# Shaping an antibody against sporulation initiation phosphotransferase F

A site that mixes exposed hydrocarbon with charged groups asks two things of a binder: to cover the greasy surface, and to leave nearby polar atoms with either a partner or access to water. Sporulation initiation phosphotransferase F, from Bacilli, offers such a site along a helix and its neighboring loops and strand.

The target sequence is: MKKILIVDDQAGIRLLLNEVFKKAGYETYLAANGLEAIRFLENIIMDCMLLDMRIPGANGIQILKHLQKLGQKMPIIMMTAYGEQDLLDQAKELGATHYFTKPFDIKELQNTVNNLLED

The starting antibody Fv is: VH: QVQLVQSGAEVKKPGASVKVSCKASGYTFTSYAINWMRQAPGQGLEWMGWIFPAYNYPTYADKFQGRVTFTLDTSISTAYMELSRLRSDDTAVYYCARGNFDDSGSVMWLDIWGQGTLVTVSS VL: DVVMTQSPLSLPVTLGQPASISCRSSQSLLNQMGVTALHWYLQKPGQSPQLLIYLVSNRFSGVPDRFSGSGSGTDFTLKISRVEAEDVGVYYCMQTLEVPYTFGQGTKLEIK

Structure prediction before any mutation:
Amino acid sequence: MKKILIVDDQAGIRLLLNEVFKKAGYETYLAANGLEAIRFLENIIMDCMLLDMRIPGANGIQILKHLQKLGQKMPIIMMTAYGEQDLLDQAKELGATHYFTKPFDIKELQNTVNNLLED
Amino acid sequence: QVQLVQSGAEVKKPGASVKVSCKASGYTFTSYAINWMRQAPGQGLEWMGWIFPAYNYPTYADKFQGRVTFTLDTSISTAYMELSRLRSDDTAVYYCARGNFDDSGSVMWLDIWGQGTLVTVSS
Amino acid sequence: DVVMTQSPLSLPVTLGQPASISCRSSQSLLNQMGVTALHWYLQKPGQSPQLLIYLVSNRFSGVPDRFSGSGSGTDFTLKISRVEAEDVGVYYCMQTLEVPYTFGQGTKLEIK
């Protein structure tokens, strides 16, 4: 069962995405802030990460840098707000592969994850 | 004061549709879920589904899939439930309720309920 | 679907005496985050339901401390230490572990 880390500081978004990806057959892990996300990444090999650009504790860029330090490689989907192009460019350089601007289409996000994780 | 105010009672014939409104006040509408339940006369509570306003994304109980539609008007902080192809056993009080979330974002509970809307389906 | 079973279904109580309501789920309500998805509601006569207890044991704002919840896994209990006249109504447990979310059958508390 593929493992997805969902990182977002809004509990409602975490619950929505948790329900969507659990129903799709994934094992889900939920982090509300950067410290929780880093703890998961240090202890569990994830198959994909859904990462909010702005979260308390450590922002999305800091998490991406930590992931590089760990030497882990996985598909990373950024969830961003409008006007964050400079952060998006940094995220791309740090290995982020896909980007969704909030509020995004849930079905499109699910399809993207399914495609990224198909063998 | 957090409050959910529902539209008034309705009488419908079999085969018709009904649309119940649920107007929220006293909180940020897009930060909480809206759940819909019903209660047939003299019976218990039945969950119909929920919608998350920030993403306009509904989840329906399988029993109602294909007959129920949840919609929103975020400009007036209002949620709607429409039930189509009504039959006599759809007679119930329909409730909306605000869904709150735990810190992990993995569990929801219903903290504030609307006053209920009686829908009577009779020929 | 997760089945929620309450007992008793009818609970006559003398004013000032304790009351206890049991709720049993067909599967554990503990999720992958270590959170147990069990809540309690009261529906007073002629009113909509109101939240009493969320996440097994947390009292909602404004709920008197004579109400308490406990339990784990599949077995849960709501207790009222001293029943007052305003406590009359139907009590429901609810699980939100899995869609569809489900309620117990209800326990009607009455003053005898």
């Amino acid at each position: 069962m593929k493992k997805i880390l969902i990182v977002d500081d809004q509990a409602g978004i975490r619950l929505l995405l948790n329900e969507v990806f659990k129903k799709a057959g994934y094992e889900t892990y939920l982090a509300a802030n950067g410290l929780e996300a880093i703890r998961f990444l240090e202890n569990i090999i994830m198959d994909c990460m859904l990462l909010d650009m702005r979260i308390p504790g450590a922002n999305g860029i800091q998490i991406l840098k930590h992931l590089q330090k760990l030497g882990q490689k996985m598909p990373i989907i950024m969830m961003t707000a409008y006007g964050e192009q400079d952060l998006l460019d940094q995220a791309k350089e740090l290995g982020a592969t896909h980007y969704f601007t909030k509020p995004f289409d849930i079905k499109e996000l699910q399809n993207t994850v399914n495609n990224l994780l198909e063998d | 004061q957090v409050q959910l105010v529902q539209s008034g009672a309705e009488v419908k014939k079999p085969g018709a549709s009904v649309k119940v409104s649920c107007k929220a006040s006293g909180y940020t509408f897009t930060s909480y879920a809206i759940n819909w339940m019903r209660q047939a006369p003299g019976q218990g509570l039945e969950w119909m589904g929920w919608i998350f306003p920030a993403y306009n994304y509904p989840t329906y109980a399988d029993k109602f899939q294909g007959r129920v539609t949840f919609t929103l008007d975020t400009s007036i902080s209002t949620a709607y439930m429409e039930l189509s192809r009504l039959r006599s056993d759809d007679t119930a009080v329909y409730y909306c309720a605000r869904g709150n979330f735990d810190d992990s974002g993995s569990v929801m509970w219903l903290d504030i309920w609307g006053q209920g809307t009686l829908v009577t389906v009779s020929s | 679907d997760v089945v929620m079973t309450q007992s008793p279904l009818s609970l006559p109580v003398t004013l000032g005496q304790p009351a206890s309501i049991s709720c049993r789920s067909s599967q554990s309500l503990l999720n992958q985050m270590g959170v147990t998805a069990l809540h309690w509601y009261l529906q007073k006569p002629g009113q909509s339901p109101q939240l009493l207890i969320y996440l097994v044991s947390n009292r909602f704002s404004g709920v008197p401390d004579r109400f308490s919840g406990s339990g784990s896994g599949t077995d849960f209990t709501l207790k009222i230490s001293r029943v007052e006249a305003e406590d009359v109504g139907v009590y429901y447990c609810m699980q939100t572990l899995e869609v569809p979310y489900t309620f117990g059958q209800g326990t009607k508390l009455e003053i005898k």

Residues are numbered sequentially along each chain, not by an antibody scheme. Every structure and every verdict on binding here comes from computation rather than experiment. Each candidate is made from, and compared with, the baseline, meaning the best design so far.

## The heavy-chain CDR-H3 loop

Heavy-chain S106 grazes target L15, N18 and L30. What does S to R at position 106 do?

The candidate is far less likely to bind, by the model. The arginine rests against target L30, while light-chain M33 leaves that residue for target E36, suggesting that the long side chain displaces its neighbor.

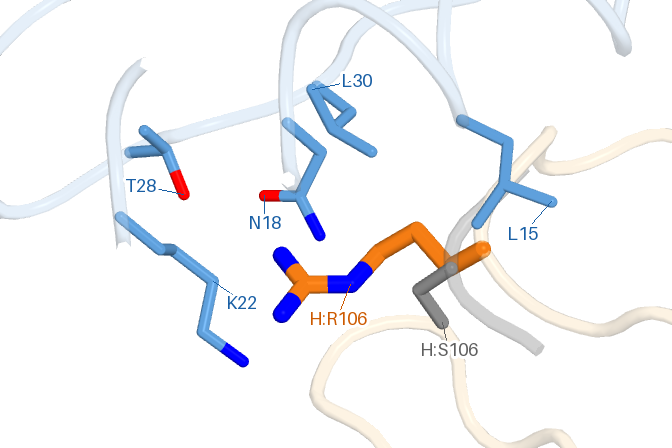
Heavy-chain S to R at position 106, with the old side chain gray, the new one orange, and target L15, N18, K22, T28 and L30 blue. Only one of the repeated predictions is pictured each time, with dashes for its possible hydrogen bonds; the description keeps to bonds found in a majority of the models.

Heavy-chain S104 hydrogen-bonds through its backbone to target R14. How does S to Q at position 104 fare?

The model rates it less likely to bind. The backbone bond survives, so the contacts do not explain the decline.

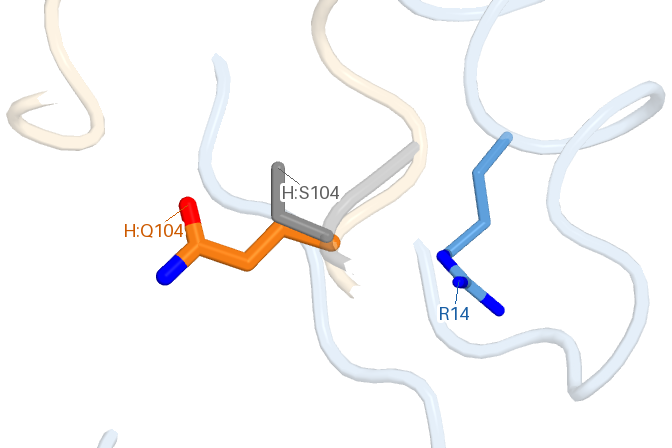
Heavy-chain S to Q at position 104, beside target R14.

What about S to E at position 106 of the heavy chain, replacing the serine that skims target L15, N18 and L30?

Predicted binding becomes far less likely. Glutamate lies against target L30, and light-chain M33 again loses that contact. Since opposite charges fare alike, size is the more plausible cause.

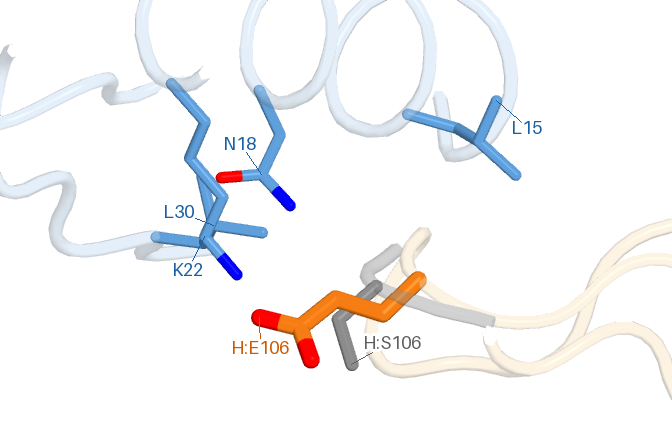
Heavy-chain S to E at position 106, with target L15, N18, K22 and L30.

## Along the target helix

Light-chain Y101, in CDR-L3, only brushes target E19. What follows from Y to W at position 101?

By the model, binding is about as likely as before, and the baseline stays. Tryptophan finds no stable contact, but there is probably little to lose.

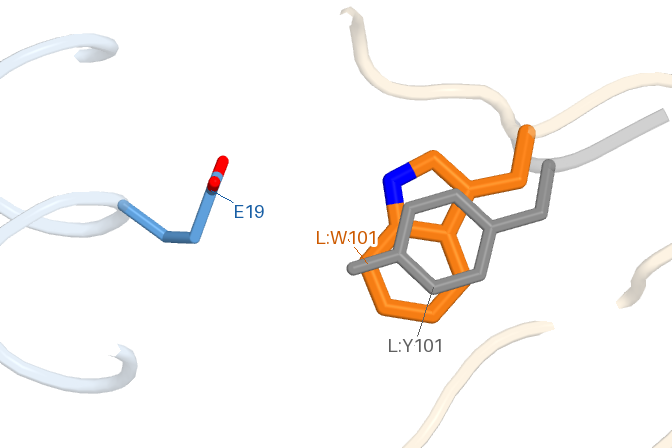
Light-chain Y to W at position 101, near target E19.

Heavy-chain Y57, in CDR-H2, covers target L16, V20 and I106. How does this patch take Y to I at position 57?

This candidate is less likely to bind in the model. Isoleucine reaches only target I106, so the patch seems to need the ring's span as well as hydrophobicity.

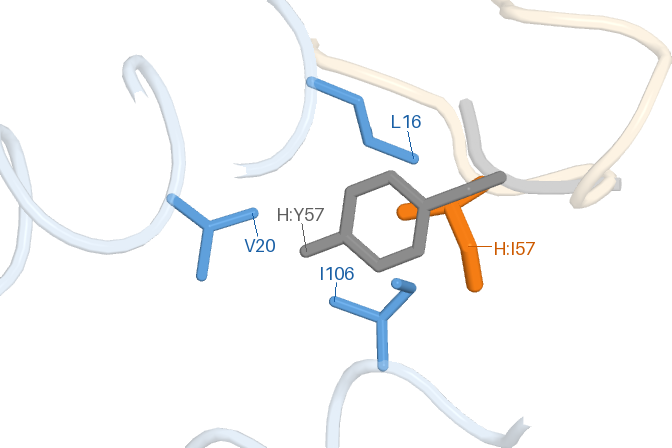
Heavy-chain Y to I at position 57, with target L16, V20 and I106.

## CDR-H3 and its light-chain neighbors

Heavy-chain S106 still lies loosely against target L15, N18 and L30. What does the added methyl of S to T at position 106 do?

It leaves the design less likely to bind, by the model. Threonine grazes target L15 and L30, and light-chain M33 loses the latter, perhaps again through crowding.

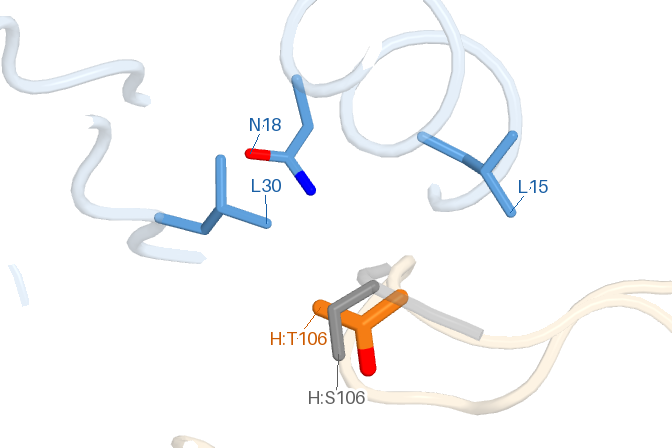
Heavy-chain S to T at position 106, with target L15, N18 and L30.

Heavy-chain D103 bonds through its backbone to target R14, and heavy-chain V107 brushes target L15. What comes of pairing D to N at position 103 with V to N at position 107?

The model finds the pair more likely to bind, and both mutations enter the baseline. Heavy-chain N103 keeps the old bond and adds one to the backbone of target A11, while heavy-chain N107 still only brushes target L15. An amide can donate a hydrogen bond where a carboxylate cannot, which may help, but neither mutation can be credited alone.

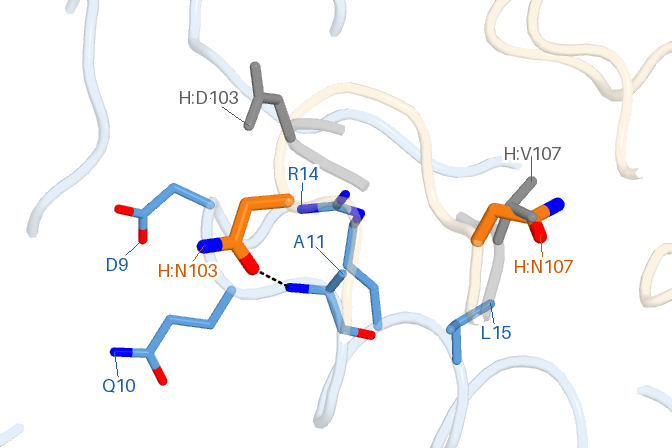
Heavy-chain D to N at position 103 and V to N at position 107, with the old binder overlaid on the new pose near target A11, R14 and L15.

In this baseline, heavy-chain S106 hydrogen-bonds to target R14, and heavy-chain N107 skims target L15. How do S to T at position 106 and N to S at position 107 fare together?

The predicted chance of binding is essentially unchanged, and neither is kept. Both new residues touch lightly. Heavy-chain G105 gains a backbone bond to target L15, possibly offsetting the lost serine bond and those from light-chain Q32 to the backbone of target T28 and L30. Threonine's cost apparently depends on context.

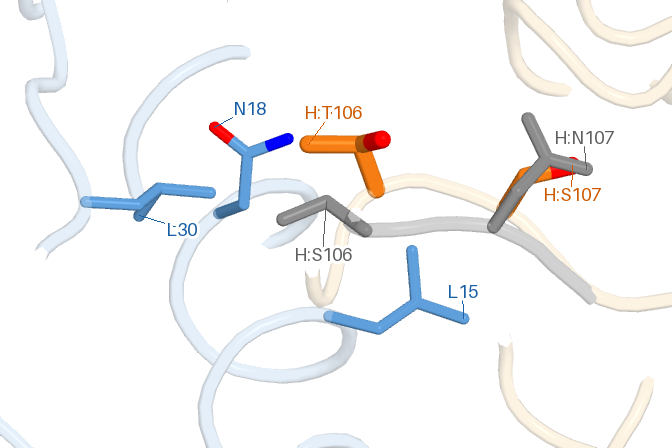
Heavy-chain S to T at position 106 and N to S at position 107, with the old binder overlaid on the new pose near target L15, N18 and L30.

## The hydrophobic face of the helix

Heavy-chain W50, in CDR-H2, lies across target L15 and L16. What happens with W to Y at position 50?

Binding is far less likely, by the model. Tyrosine meets target E19 instead, and contacts shift in both antibody chains. The smaller ring probably cannot cover the two leucines as the indole does.

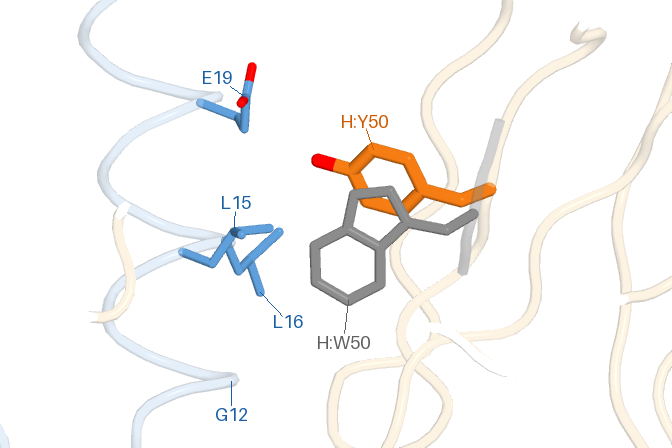
Heavy-chain W to Y at position 50, with target G12, L15, L16 and E19.

Heavy-chain F101 sits on target A11, G12 and L15, while heavy-chain S104 now grazes target R14 and A32. What do F to Y at position 101 and S to T at position 104 bring?

Together they make modelled binding far less likely. The tyrosine loses target L15, and the threonine's backbone bonds to target R14. A hydroxyl may suit this nonpolar patch poorly, though the two effects cannot be separated.

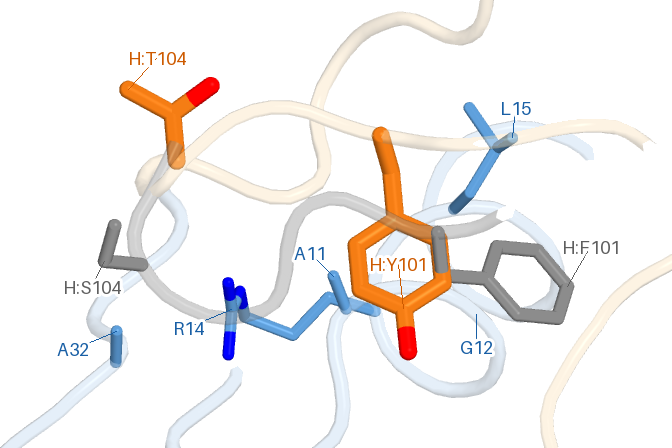
Heavy-chain F to Y at position 101 and S to T at position 104, with target A11, G12, R14, L15 and A32.

Heavy-chain N107 has just a glancing contact with target L15. What does N to T at position 107 change?

The candidate is about equally likely to bind in the model, so asparagine stays. Threonine touches the leucine just as lightly, and nearby gains and losses of hydrogen bonds appear to balance.

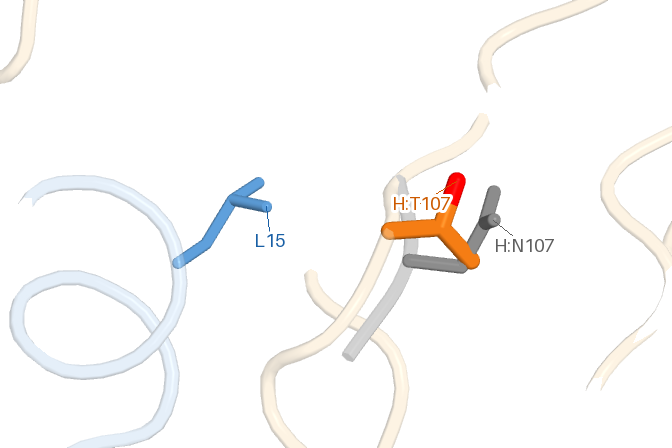
Heavy-chain N to T at position 107, with the old binder overlaid on the new pose beside target L15.

Heavy-chain F52 rests on target G12 and L16, and light-chain E98 forms a salt bridge with target K22. What results from heavy-chain F to L at position 52 plus light-chain E to G at position 98?

The computed likelihood of binding holds roughly level, and neither mutation is carried forward. Leucine keeps both contacts, the salt bridge disappears, and heavy-chain Y55 loses target L16. Leucine may be an adequate substitute and the bridge dispensable, or opposing effects may cancel.

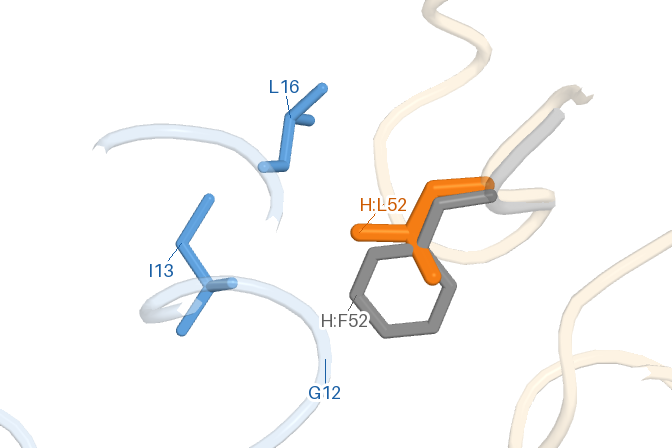
Heavy-chain F to L at position 52, with target G12, I13 and L16.

## The heavy-chain loops near the start of the helix

Heavy-chain D102 makes faint contact with target A11 and R14. What is the effect of D to W at position 102?

The model judges this candidate far less likely to bind. Tryptophan finds no steady partner, although heavy-chain F52 gains target L15. The contacts explain little; perhaps aspartate supports the loop's shape.

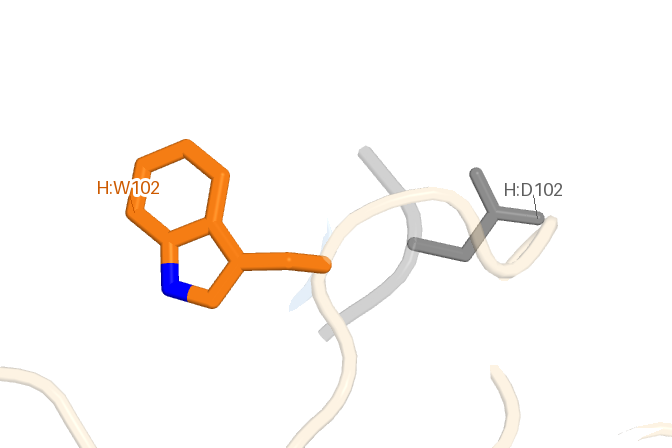
Heavy-chain D to W at position 102, with no target residue close enough to draw.

Heavy-chain N103 bonds to target A11 and R14, and heavy-chain G105 brushes that arginine. How do N to L at position 103 and G to W at position 105 turn out?

The design is far less likely to bind, by the model. Its pose is too uncertain to assign contacts. Removing the amide, putting bulk in place of glycine, or both could disrupt the loop.

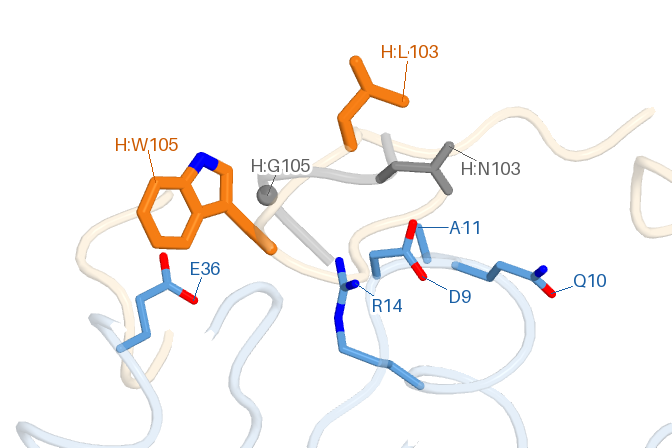
Heavy-chain N to L at position 103 and G to W at position 105, with target A11, R14 and E36.

What does heavy-chain N to Q at position 103 do, lengthening the residue bonded to target A11 and R14 by one methylene?

Binding becomes more likely in the model, and this candidate is the new baseline. Glutamine keeps the backbone bond to target R14 but drops the one to target A11. Heavy-chain G105 replaces heavy-chain S106 in bonding to the arginine, heavy-chain F52 gains target I13, and light-chain Y101 settles against target E19, while heavy-chain Y55 loses target L16. The benefit may come from reseating the wider interface.

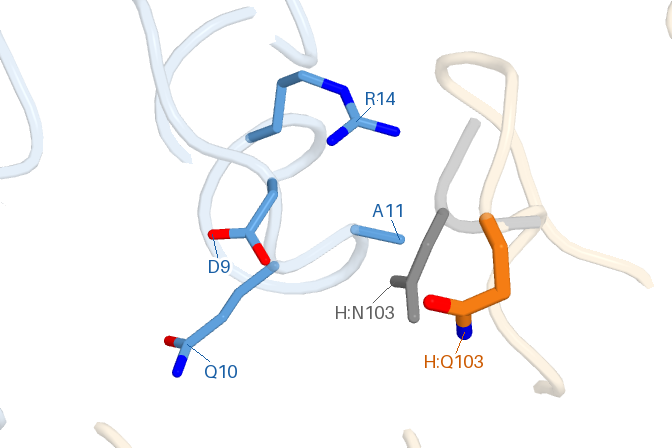
Heavy-chain N to Q at position 103, with target D9, Q10, A11 and R14.

With the backbone of heavy-chain G105 now bonded to target R14, what follows from G to Y at position 105?

The prediction is a design far less likely to bind. Tyrosine merely grazes the arginine, which bonds to heavy-chain S106 again. Heavy-chain W50 and light-chain Y101 both lose hydrogen bonds to target E19, suggesting that bulk here disturbs the fit well beyond the loop.

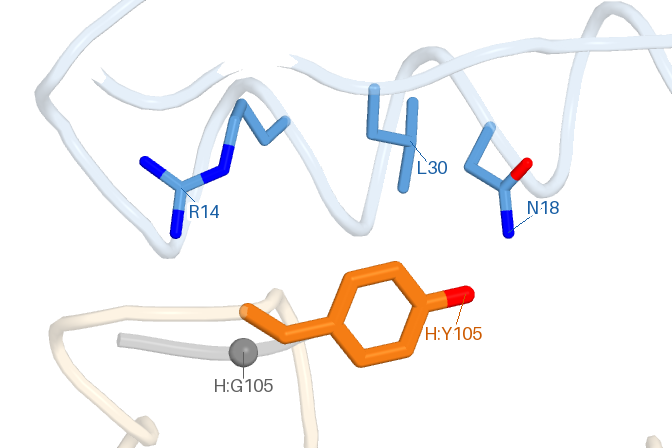
Heavy-chain G to Y at position 105, with target R14, N18 and L30.

Heavy-chain A54, in CDR-H2, lightly touches target P103. What happens with A to G at position 54?

By the model, binding is far less likely. The light touch remains and new hydrogen bonds appear elsewhere, but heavy-chain F52 loses target L16, heavy-chain D62 its salt bridge to target K23, and heavy-chain G105 its bond to target R14. Glycine's flexibility may loosen the loop that positions the aromatic rings.

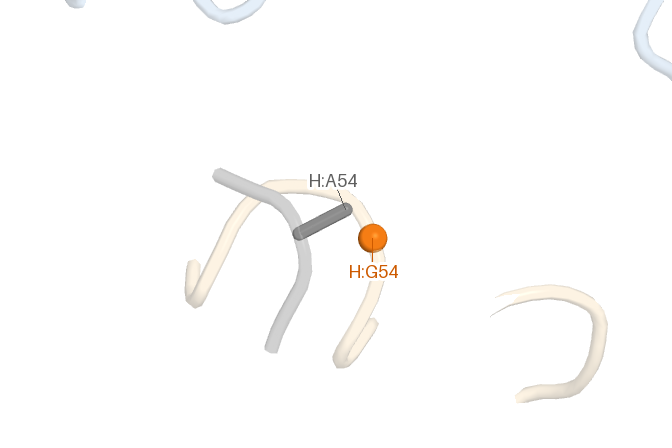
Heavy-chain A to G at position 54, with no target residue near enough to draw.

## The whole interface

The best design carries two heavy-chain mutations, D to Q at position 103 and V to N at position 107. By the model, it is far more likely to bind than the start, and its predicted interface is confident.

Its sequence is: VH: QVQLVQSGAEVKKPGASVKVSCKASGYTFTSYAINWMRQAPGQGLEWMGWIFPAYNYPTYADKFQGRVTFTLDTSISTAYMELSRLRSDDTAVYYCARGNFDQSGSNMWLDIWGQGTLVTVSS VL: DVVMTQSPLSLPVTLGQPASISCRSSQSLLNQMGVTALHWYLQKPGQSPQLLIYLVSNRFSGVPDRFSGSGSGTDFTLKISRVEAEDVGVYYCMQTLEVPYTFGQGTKLEIK

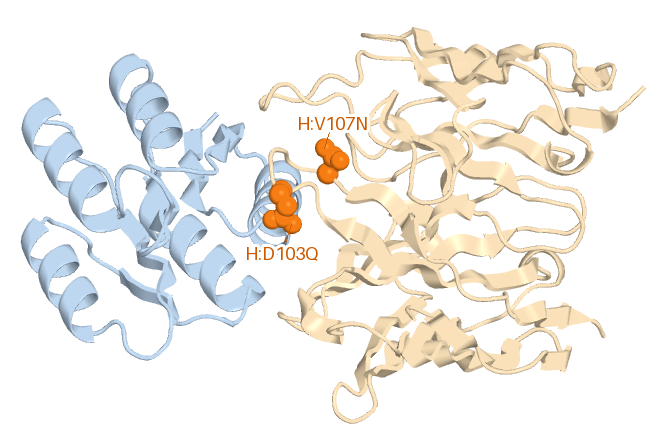
The final complex, with the target pale blue, the binder pale orange and the side chains that differ from the start as orange spheres.

The predictions favor broad hydrophobic cover from the heavy chain: W50 over target L15 and L16, Y57 over target L16, V20 and I106, Y55 against target I13, P103 and F104, and F101 on target A11, G12 and L15. Heavy-chain position 52 may accept leucine as well as phenylalanine.

Around that core, they favor backbone hydrogen bonds to target R14, with glutamine at heavy-chain position 103, glycine at 105 and serines at 104 and 106. Heavy-chain position 107 tolerates several small polar residues. Light-chain Q32 and M33 hold the strand around target L30, and light-chain Y101 meets target E19.

They disfavor bulky replacements at heavy-chain positions 102, 105 and 106, smaller side chains at 50 and 57, and glycine at 54.